# Reading a Nanobody Interface: The IIA Subunit of a Lactose/Cellobiose Transporter

The most distinctive residue at this site is E6 of the target, an acidic side chain on a helix. In the starting design, three residues of the binder's CDR2 (T52, S54 and T56) hydrogen-bond to it, and F53 lies against it. Around E6 the surface is mixed: C10, I13 and F73 offer nonpolar contact, S14 and A18 are small, and R20 and H76 add polar character.

The target is the IIA subunit of a PTS lactose/cellobiose transporter from an unclassified *Faecalibacterium*; PTS systems bring sugars into bacteria and phosphorylate them on the way. The binder is a nanobody, numbered sequentially along its chain. All structures here are modelled, and every reported effect rests on an interface score from a structure prediction model, not on a measurement.

Target sequence: MTEEMESILCELISAAGAARSSYIGAIQAAKTGQGDPAALMAEGDKYFEQAHDFHHDLLTKEGEGESQPVTLFAVHVEDQMMCAETFRILAQEFIDLYQSRDKK

Starting design: QVQLVETGGGLVQAGGSLRLSCATSGFIEDTLMSGWYRQAPGKERELVASITFSGTTNYADSVKGRFTISRDNAKNTISLEMNSLKPDDTAVYYCNIIDWWGNGLDNWGQGTQVTVSS

This is the structural model for those sequences.
Amino acid sequence: MTEEMESILCELISAAGAARSSYIGAIQAAKTGQGDPAALMAEGDKYFEQAHDFHHDLLTKEGEGESQPVTLFAVHVEDQMMCAETFRILAQEFIDLYQSRDKK
Amino acid sequence: QVQLVETGGGLVQAGGSLRLSCATSGFIEDTLMSGWYRQAPGKERELVASITFSGTTNYADSVKGRFTISRDNAKNTISLEMNSLKPDDTAVYYCNIIDWWGNGLDNWGQGTQVTVSS
Repeated sequence: MTEEMESILCELISAAGAARSSYIGAIQAAKTGQGDPAALMAEGDKYFEQAHDFHHDLLTKEGEGESQPVTLFAVHVEDQMMCAETFRILAQEFIDLYQSRDKK
Repeated sequence: QVQLVETGGGLVQAGGSLRLSCATSGFIEDTLMSGWYRQAPGKERELVASITFSGTTNYADSVKGRFTISRDNAKNTISLEMNSLKPDDTAVYYCNIIDWWGNGLDNWGQGTQVTVSS
């Protein structure tokens, strides 16, 4: 793995982790009534877009024939990207659920 | 959550040197990446230098050749050696660590002020 590829993967997983943390924060804000769930979802979406941009760079390089060996680190990074996407979807569902509980 | 304590800041004349140190409550050896960020008044926090789990370093263009990041696994510290300081380097400096799951960008210490006089 080249130093350039390693750096892109490190940036990708950092952005994915930040997105996940923001989405979890949105769930907690809805759960406790403290904070702004929508603002935290928007913050998560900002980081998720950054992760997608780095991921697109990787896919572009692979499509141009700049193949690299599949490493455990690269697979781990892809897993964390998928985790962030899953939390994006689930966080909105949890927000909706908590807000429906507050209606009477 | 990992605690981060930055030290080594101060007032220095242009052309001078400083060495920043970051103590962490977590094990640096078990982290994906460590870095130094800085934030000047009215500006966004920006990455200054990083060092990955494999020892790969990256630097902002504005500091290349002048700053050096290092880590000491035994002392559990991250350091930033700053040489040839310029007034534009004036900022609060923060260290940060990213774990293997990408967590860390929501966790910051108080930072250390660096002021470079002309």

Each trial changed the working design, meaning the best one so far. A mutation was carried forward only if it ranked above that design.

## 1. G to R at position 102

This mutation in CDR3 was inferior by the score, so the working design kept G102. The glycine sat close to the target's I13, S14, G17, A18 and R20 but made only marginal contact. The arginine could not be placed with confidence. A likely reason is size: glycine has no side chain, and arginine brings a long, charged one into a tight spot.

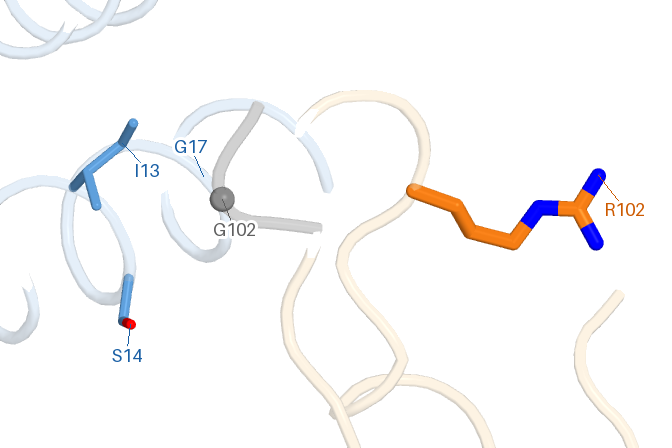
Close-up of G102R, laid onto the earlier design's pose, near the target's I13, S14 and G17 (old side chain gray, new one orange, target residues blue). Each close-up shows one of several predicted models, with close polar atoms joined by dashes; the text follows the consensus of the predictions, so the two can differ.

## 2. N to Q at position 103

Predicted binding was essentially unchanged, and N103 stayed. In CDR3, N103 hydrogen-bonded to the target's R20. Q103 gave that up but hydrogen-bonded to S21 and to the backbone of G17, while resting against G17 and R20. Both side chains end in the same amide, which probably explains why one set of polar partners could replace another.

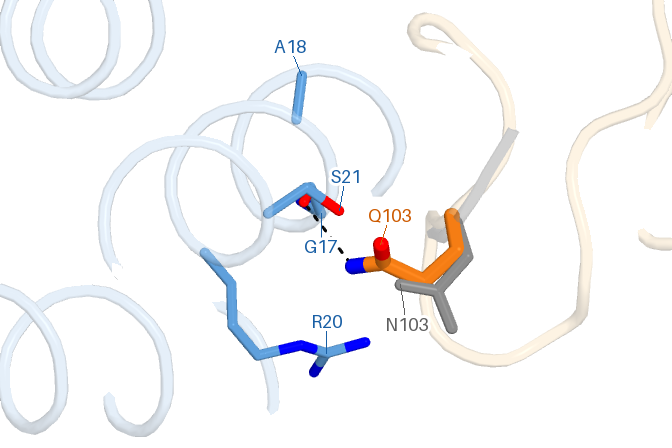
Close-up of N103Q with the target's G17, A18, R20 and S21.

## 3. T to S at position 52

The score barely distinguished this CDR2 mutation from the working design, which was left as it was. T52 hydrogen-bonded to the target's E6 and touched C10. S52 kept the hydrogen bond and lost the C10 contact; elsewhere, the binder's W101 lost its contact with Q80. Serine retains the hydroxyl, and that appears to be the part that matters more here.

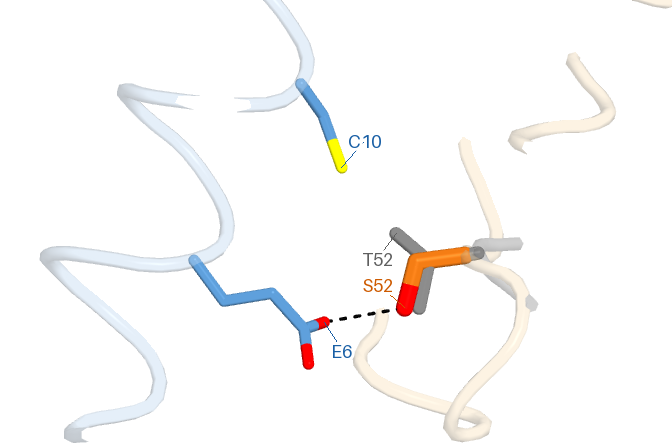
Close-up of T52S with the target's E6 and C10.

## 4. W to F at position 101

This mutation was neutral by the score, and W101 was retained. The tryptophan, in CDR3, contacted the target's H76 and Q80, while its backbone hydrogen-bonded to R20. Phenylalanine kept the H76 contact and the backbone bond, losing only Q80. A bond made by the backbone need not depend on the side chain, which may be why the swap cost so little.

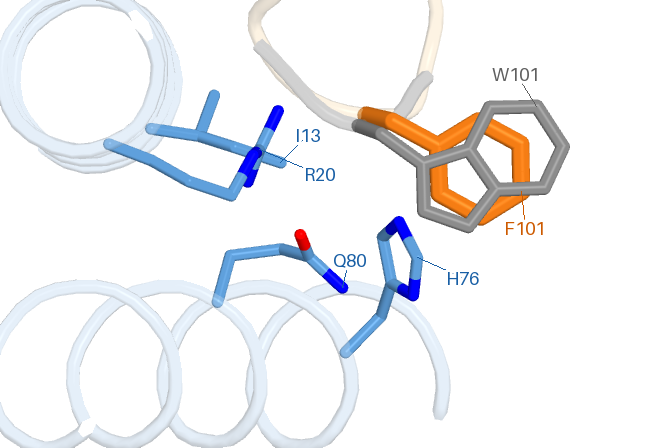
Close-up of W101F with the target's I13, R20, H76 and Q80.

## 5. L to Q at position 105

The predicted effect was negative, so L105 remained. This CDR3 leucine nestled against the target's S14 and A18. Glutamine still touched A18 and formed a hydrogen bond to S14, yet ranked lower. The inference is that this spot rewards a nonpolar side chain, and that one new hydrogen bond did not repay the cost of a polar one.

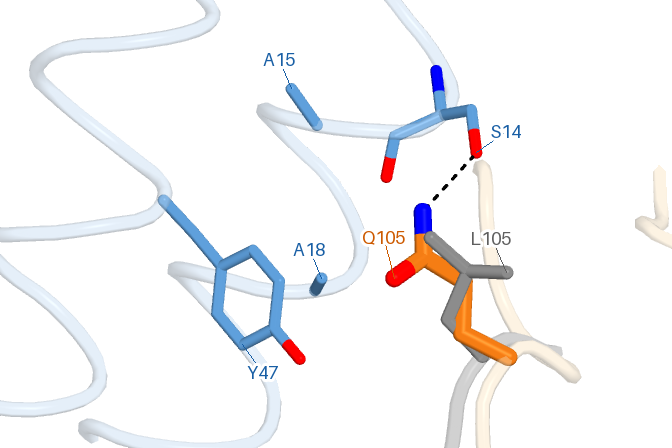
Close-up of L105Q with the target's S14, A15, A18 and Y47.

## 6. T to K at position 56, with G to I at position 102

Together, these mutations were predicted to destabilize the complex strongly, and neither was kept. T56, in CDR2, had touched the target's E3 and hydrogen-bonded to E6. Lysine might have been expected to suit two acidic residues, but neither K56 nor I102 settled into a reliable position. The pair cannot be split, though the added bulk at position 102 is a plausible contributor.

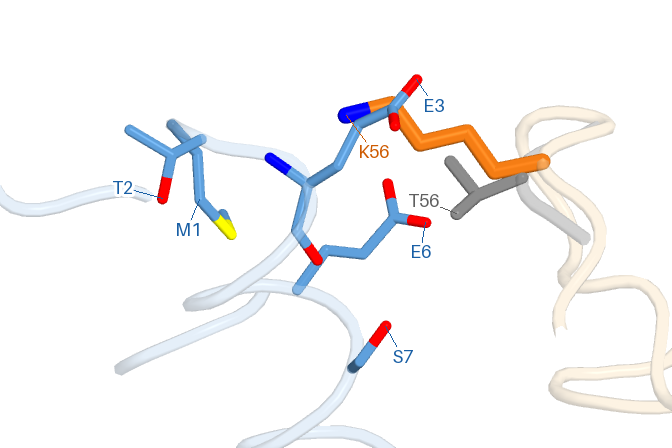
Close-up of T56K, laid onto the earlier design's pose, with the target's M1, T2, E3, E6 and S7.

## 7. F to Y at position 53

This mutation was superior by the score, and Y53 entered the working design. The phenylalanine, in CDR2, had lain against the target's E6 and F73. Tyrosine stayed against E6, added a hydrogen bond to it, and touched C10 in place of F73. W101 lost its Q80 contact. Tyrosine keeps the aromatic ring and adds a hydroxyl, a reasonable match for an acidic neighbour.

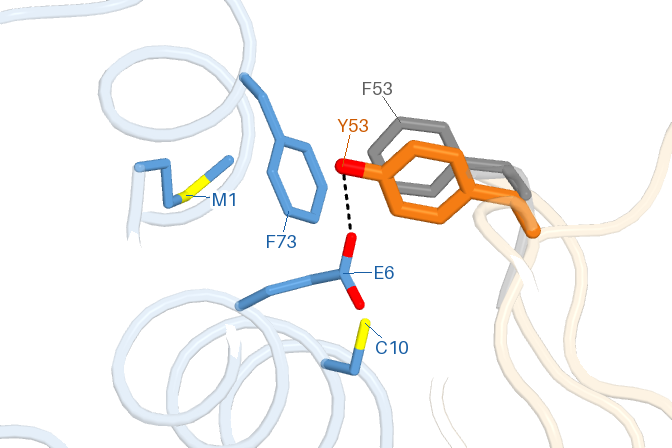
Close-up of F53Y with the target's M1, E6, C10 and F73.

## 8. L to V at position 32, with T to V at position 56

Predicted binding was stronger with this pair, and both mutations were carried forward. In CDR1, V32 kept the target's F73 and exchanged C10 for I13. In CDR2, V56 kept E3 but lost the hydrogen bond to E6. Y53 also lost its hydrogen bond to E6, while T52 gained contact with that residue. The contacts do not clearly explain the gain, nor show which valine earned it. E6 still had T52 and S54 as hydrogen-bond partners, which may have softened the losses.

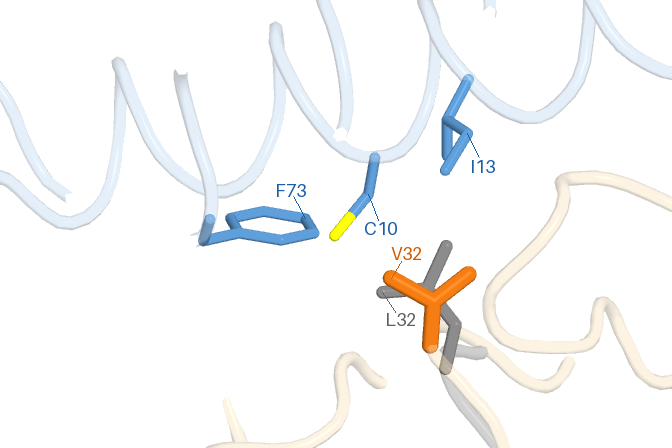
Close-up of L32V with the target's C10, I13 and F73.

## 9. W to Y at position 100

No meaningful change was predicted, and W100 stayed. The tryptophan, in CDR3, sat against the target's F73, with its backbone hydrogen-bonded to H76. Tyrosine kept the backbone bond and shifted its side-chain contact from F73 to H76. Both residues are aromatic, which probably let one ring contact stand in for the other.

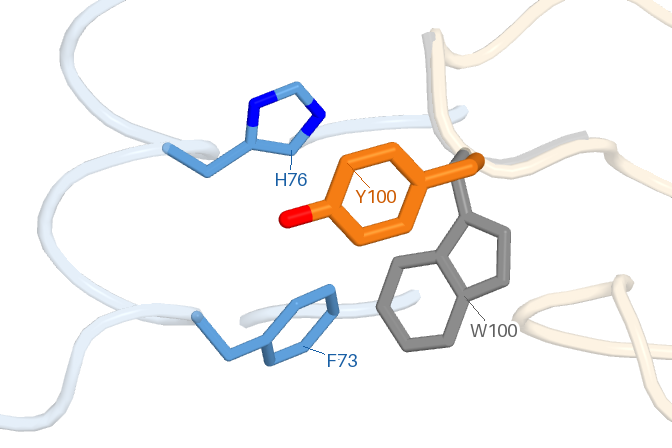
Close-up of W100Y with the target's F73 and H76.

## 10. M to L at position 33, with G to L at position 102

This double mutant was far inferior by the score, and the working design was unchanged. In CDR1, L33 still touched the target's C10, as M33 had. L102 gained contacts with I13, R20 and Q80, V56 reached E6, and L105 reached G17. Against that, Y53 lost C10, I98 lost S14, and N103 lost its hydrogen bond to R20. The added side chain at position 102 may have won its contacts at its neighbours' expense, but the pair leaves this unproven.

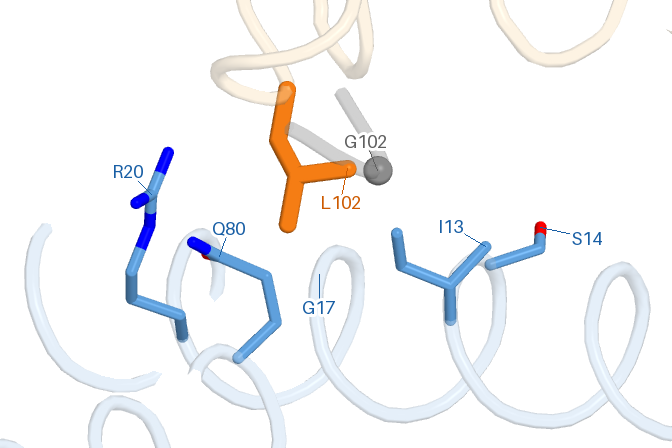
Close-up of G102L with the target's I13, S14, G17, R20 and Q80.

## 11. D to N at position 106

This CDR3 mutation was predicted to stabilize the complex, and N106 joined the working design. The aspartate had only grazed the target's S21. Asparagine rested against A18 and hydrogen-bonded to its backbone, to S22 and to E43. Nearby, N103 gained a hydrogen bond to S21, and L105 gained contact with Y47. Charge offers a sensible reason: aspartate and E43 are both negative, while asparagine is neutral and can hydrogen-bond.

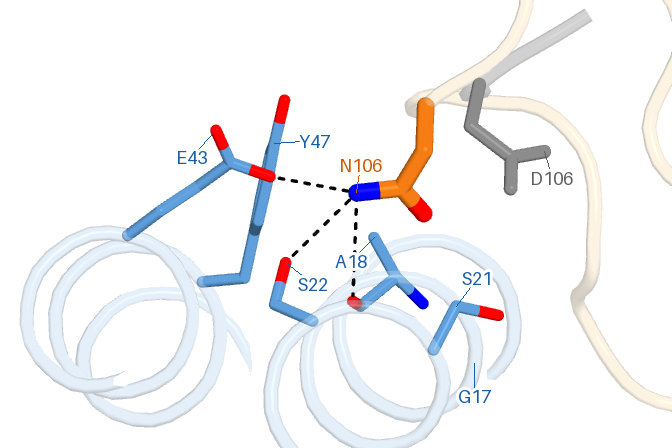
Close-up of D106N with the target's G17, A18, S21, S22, E43 and Y47.

## 12. N to Y at position 106

The predicted effect was strongly negative, and N106 was kept. Tyrosine held no lasting contact with the target, so all of asparagine's bonds to A18, S22 and E43 disappeared. N103 lost its hydrogen bond to S21, and L105 lost S14 and A18. Tyrosine is much larger than asparagine and was probably too bulky for this place.

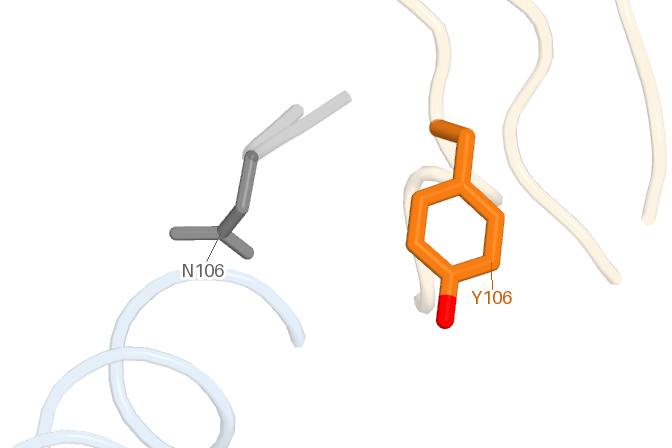
Close-up of N106Y, with the old binder laid onto the new pose; no target residue is close enough to be drawn.

## 13. L to E at position 105, with N to M at position 106

Predicted binding was much weaker, and both original residues stayed. L105 had touched the target's S14, A18 and Y47, with a backbone hydrogen bond to Y47. Neither E105 nor M106 maintained contact with the target, and N103 again lost S21. Glutamate puts a charge where a nonpolar side chain had been, and methionine lacks asparagine's amide. Either could have done the damage.

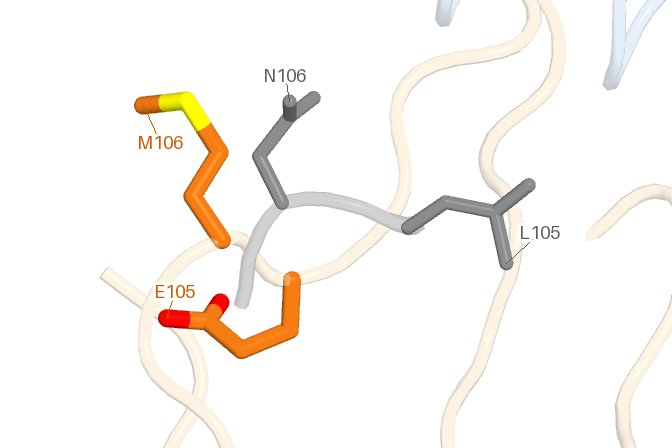
Close-up of L105E and N106M, with the old binder laid onto the new pose; no target residue is close enough to be drawn.

## 14. M to R at position 33, with G to V at position 102

The pair was predicted to destabilize the complex by a wide margin, so it was dropped. M33 had been in contact with the target's C10 and E11. Neither R33 nor V102 took up a dependable position. Arginine swaps a nonpolar side chain for a charged one, and valine adds bulk at a glycine; the trial cannot say which mattered more.

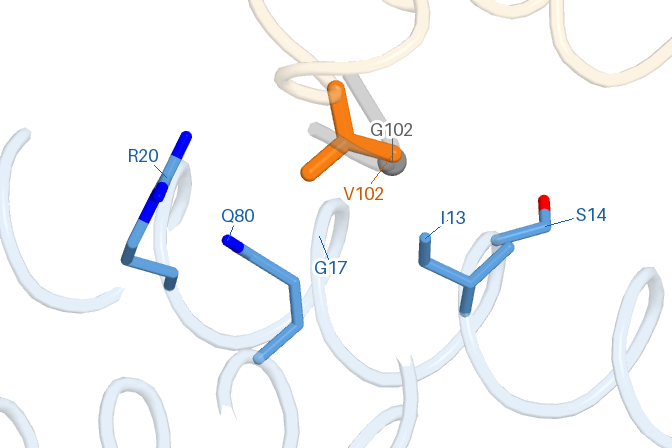
Close-up of G102V with the target's I13, S14, G17, R20 and Q80.

## 15. G to Y at position 102

Tested alone, this mutation was far inferior by the score, and G102 remained. Y102 merely brushed the target's R20. Y53 regained its hydrogen bond to E6 and W100 reached L72, but W101 lost its backbone bond to R20, N103 lost S21, and L105 lost Y47. A large ring in a tight spot probably disturbed the surrounding loop.

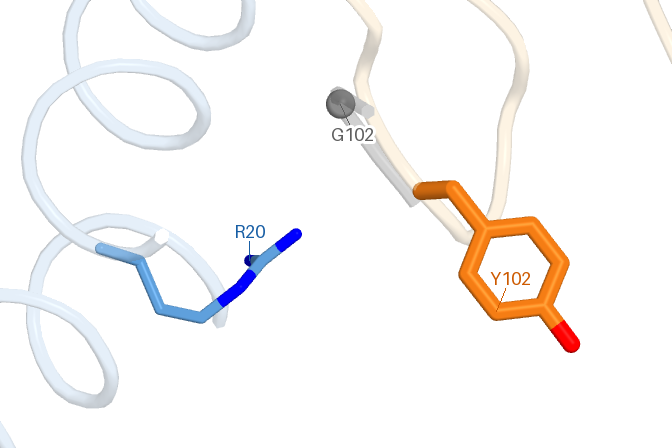
Close-up of G102Y, with the old binder laid onto the new pose, and the target's R20.

## 16. I to L at position 98

The score fell sharply, and I98 was retained. In CDR3, both residues touched the target's S14, so the direct contact hardly changed. Elsewhere, V32 gained C10, Y53 gained a hydrogen bond to E6, and N106 gained one to S21. N103 lost S21, L105 lost S14, and N106 lost the backbone of A18. The two side chains differ only in shape, and the contacts only partly account for so large a drop.

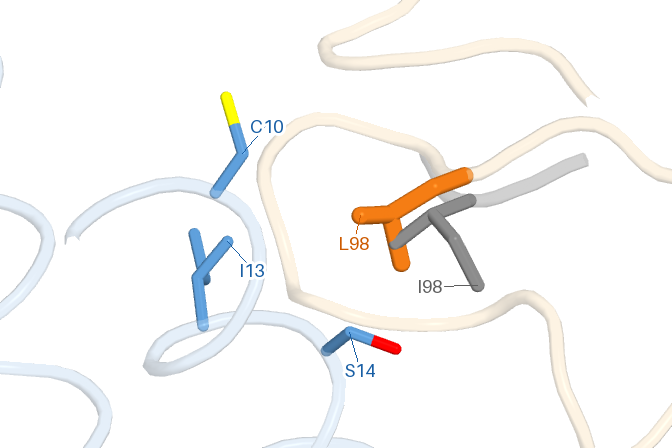
Close-up of I98L with the target's C10, I13 and S14.

## 17. S to L at position 54

Predicted binding was weaker, and S54 stayed. In CDR2, the serine hydrogen-bonded to the target's E6; leucine only rested against it, while V32 picked up C10. A nonpolar side chain cannot hydrogen-bond to an acidic one, which is the likely cost.

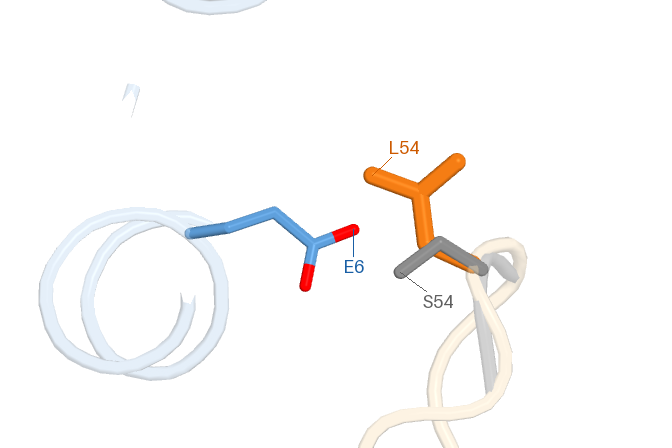
Close-up of S54L with the target's E6.

## 18. W to L at position 101

This mutation left the score about where it was, and W101 was kept. Leucine lost the contact with the target's H76, but the backbone hydrogen bond to R20 persisted. As with phenylalanine, the surviving backbone bond may explain the tolerance.

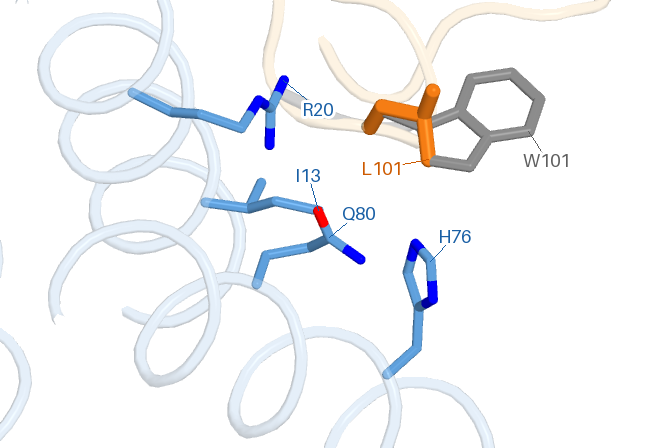
Close-up of W101L with the target's I13, R20, H76 and Q80.

## The final design

The best design overall was the one reached in trial 11, carrying L32V, F53Y, T56V and D106N. It ranked far above the starting design, and its interface was predicted with confidence.

Final design: QVQLVETGGGLVQAGGSLRLSCATSGFIEDTVMSGWYRQAPGKERELVASITYSGVTNYADSVKGRFTISRDNAKNTISLEMNSLKPDDTAVYYCNIIDWWGNGLNNWGQGTQVTVSS

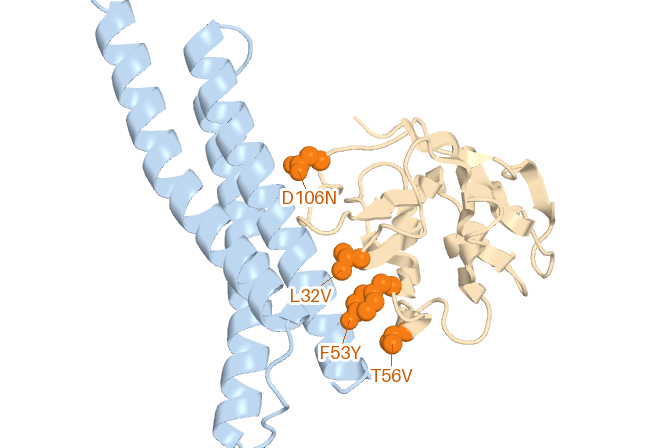
The whole final complex, with the target in pale blue, the binder in pale orange, and the side chains that differ from the start as orange spheres.

## What this target wants from a binder

The predictions favor meeting E6 with small hydroxyl side chains at positions 52 and 54. Serine served as well as threonine at 52, whereas leucine at 54 was worse. Tyrosine is preferred over phenylalanine at 53, although its hydrogen bond to E6 came and went between models. Valines at 32 and 56 did well as a pair, so their separate value is unknown.

In CDR3, the predictions favor asparagine at 106, where it can hydrogen-bond around A18, S22 and E43; aspartate and tyrosine were both worse. Position 105 calls for a nonpolar side chain: glutamine alone was worse, and glutamate failed in a pair. Isoleucine is favored at 98, even over the similar leucine.

Position 102 should stay glycine. Arginine and tyrosine each hurt on their own, and isoleucine, leucine and valine all appeared in poor pairs. Position 33 was changed only alongside 102, so its needs remain unclear. Positions 100, 101 and 103 tolerated the related side chains tried, and 101 even accepted leucine, which makes them places for variation more than for expected gains. Above all, avoid bulk at 102 and 106, and avoid giving up the nonpolar contact at 105.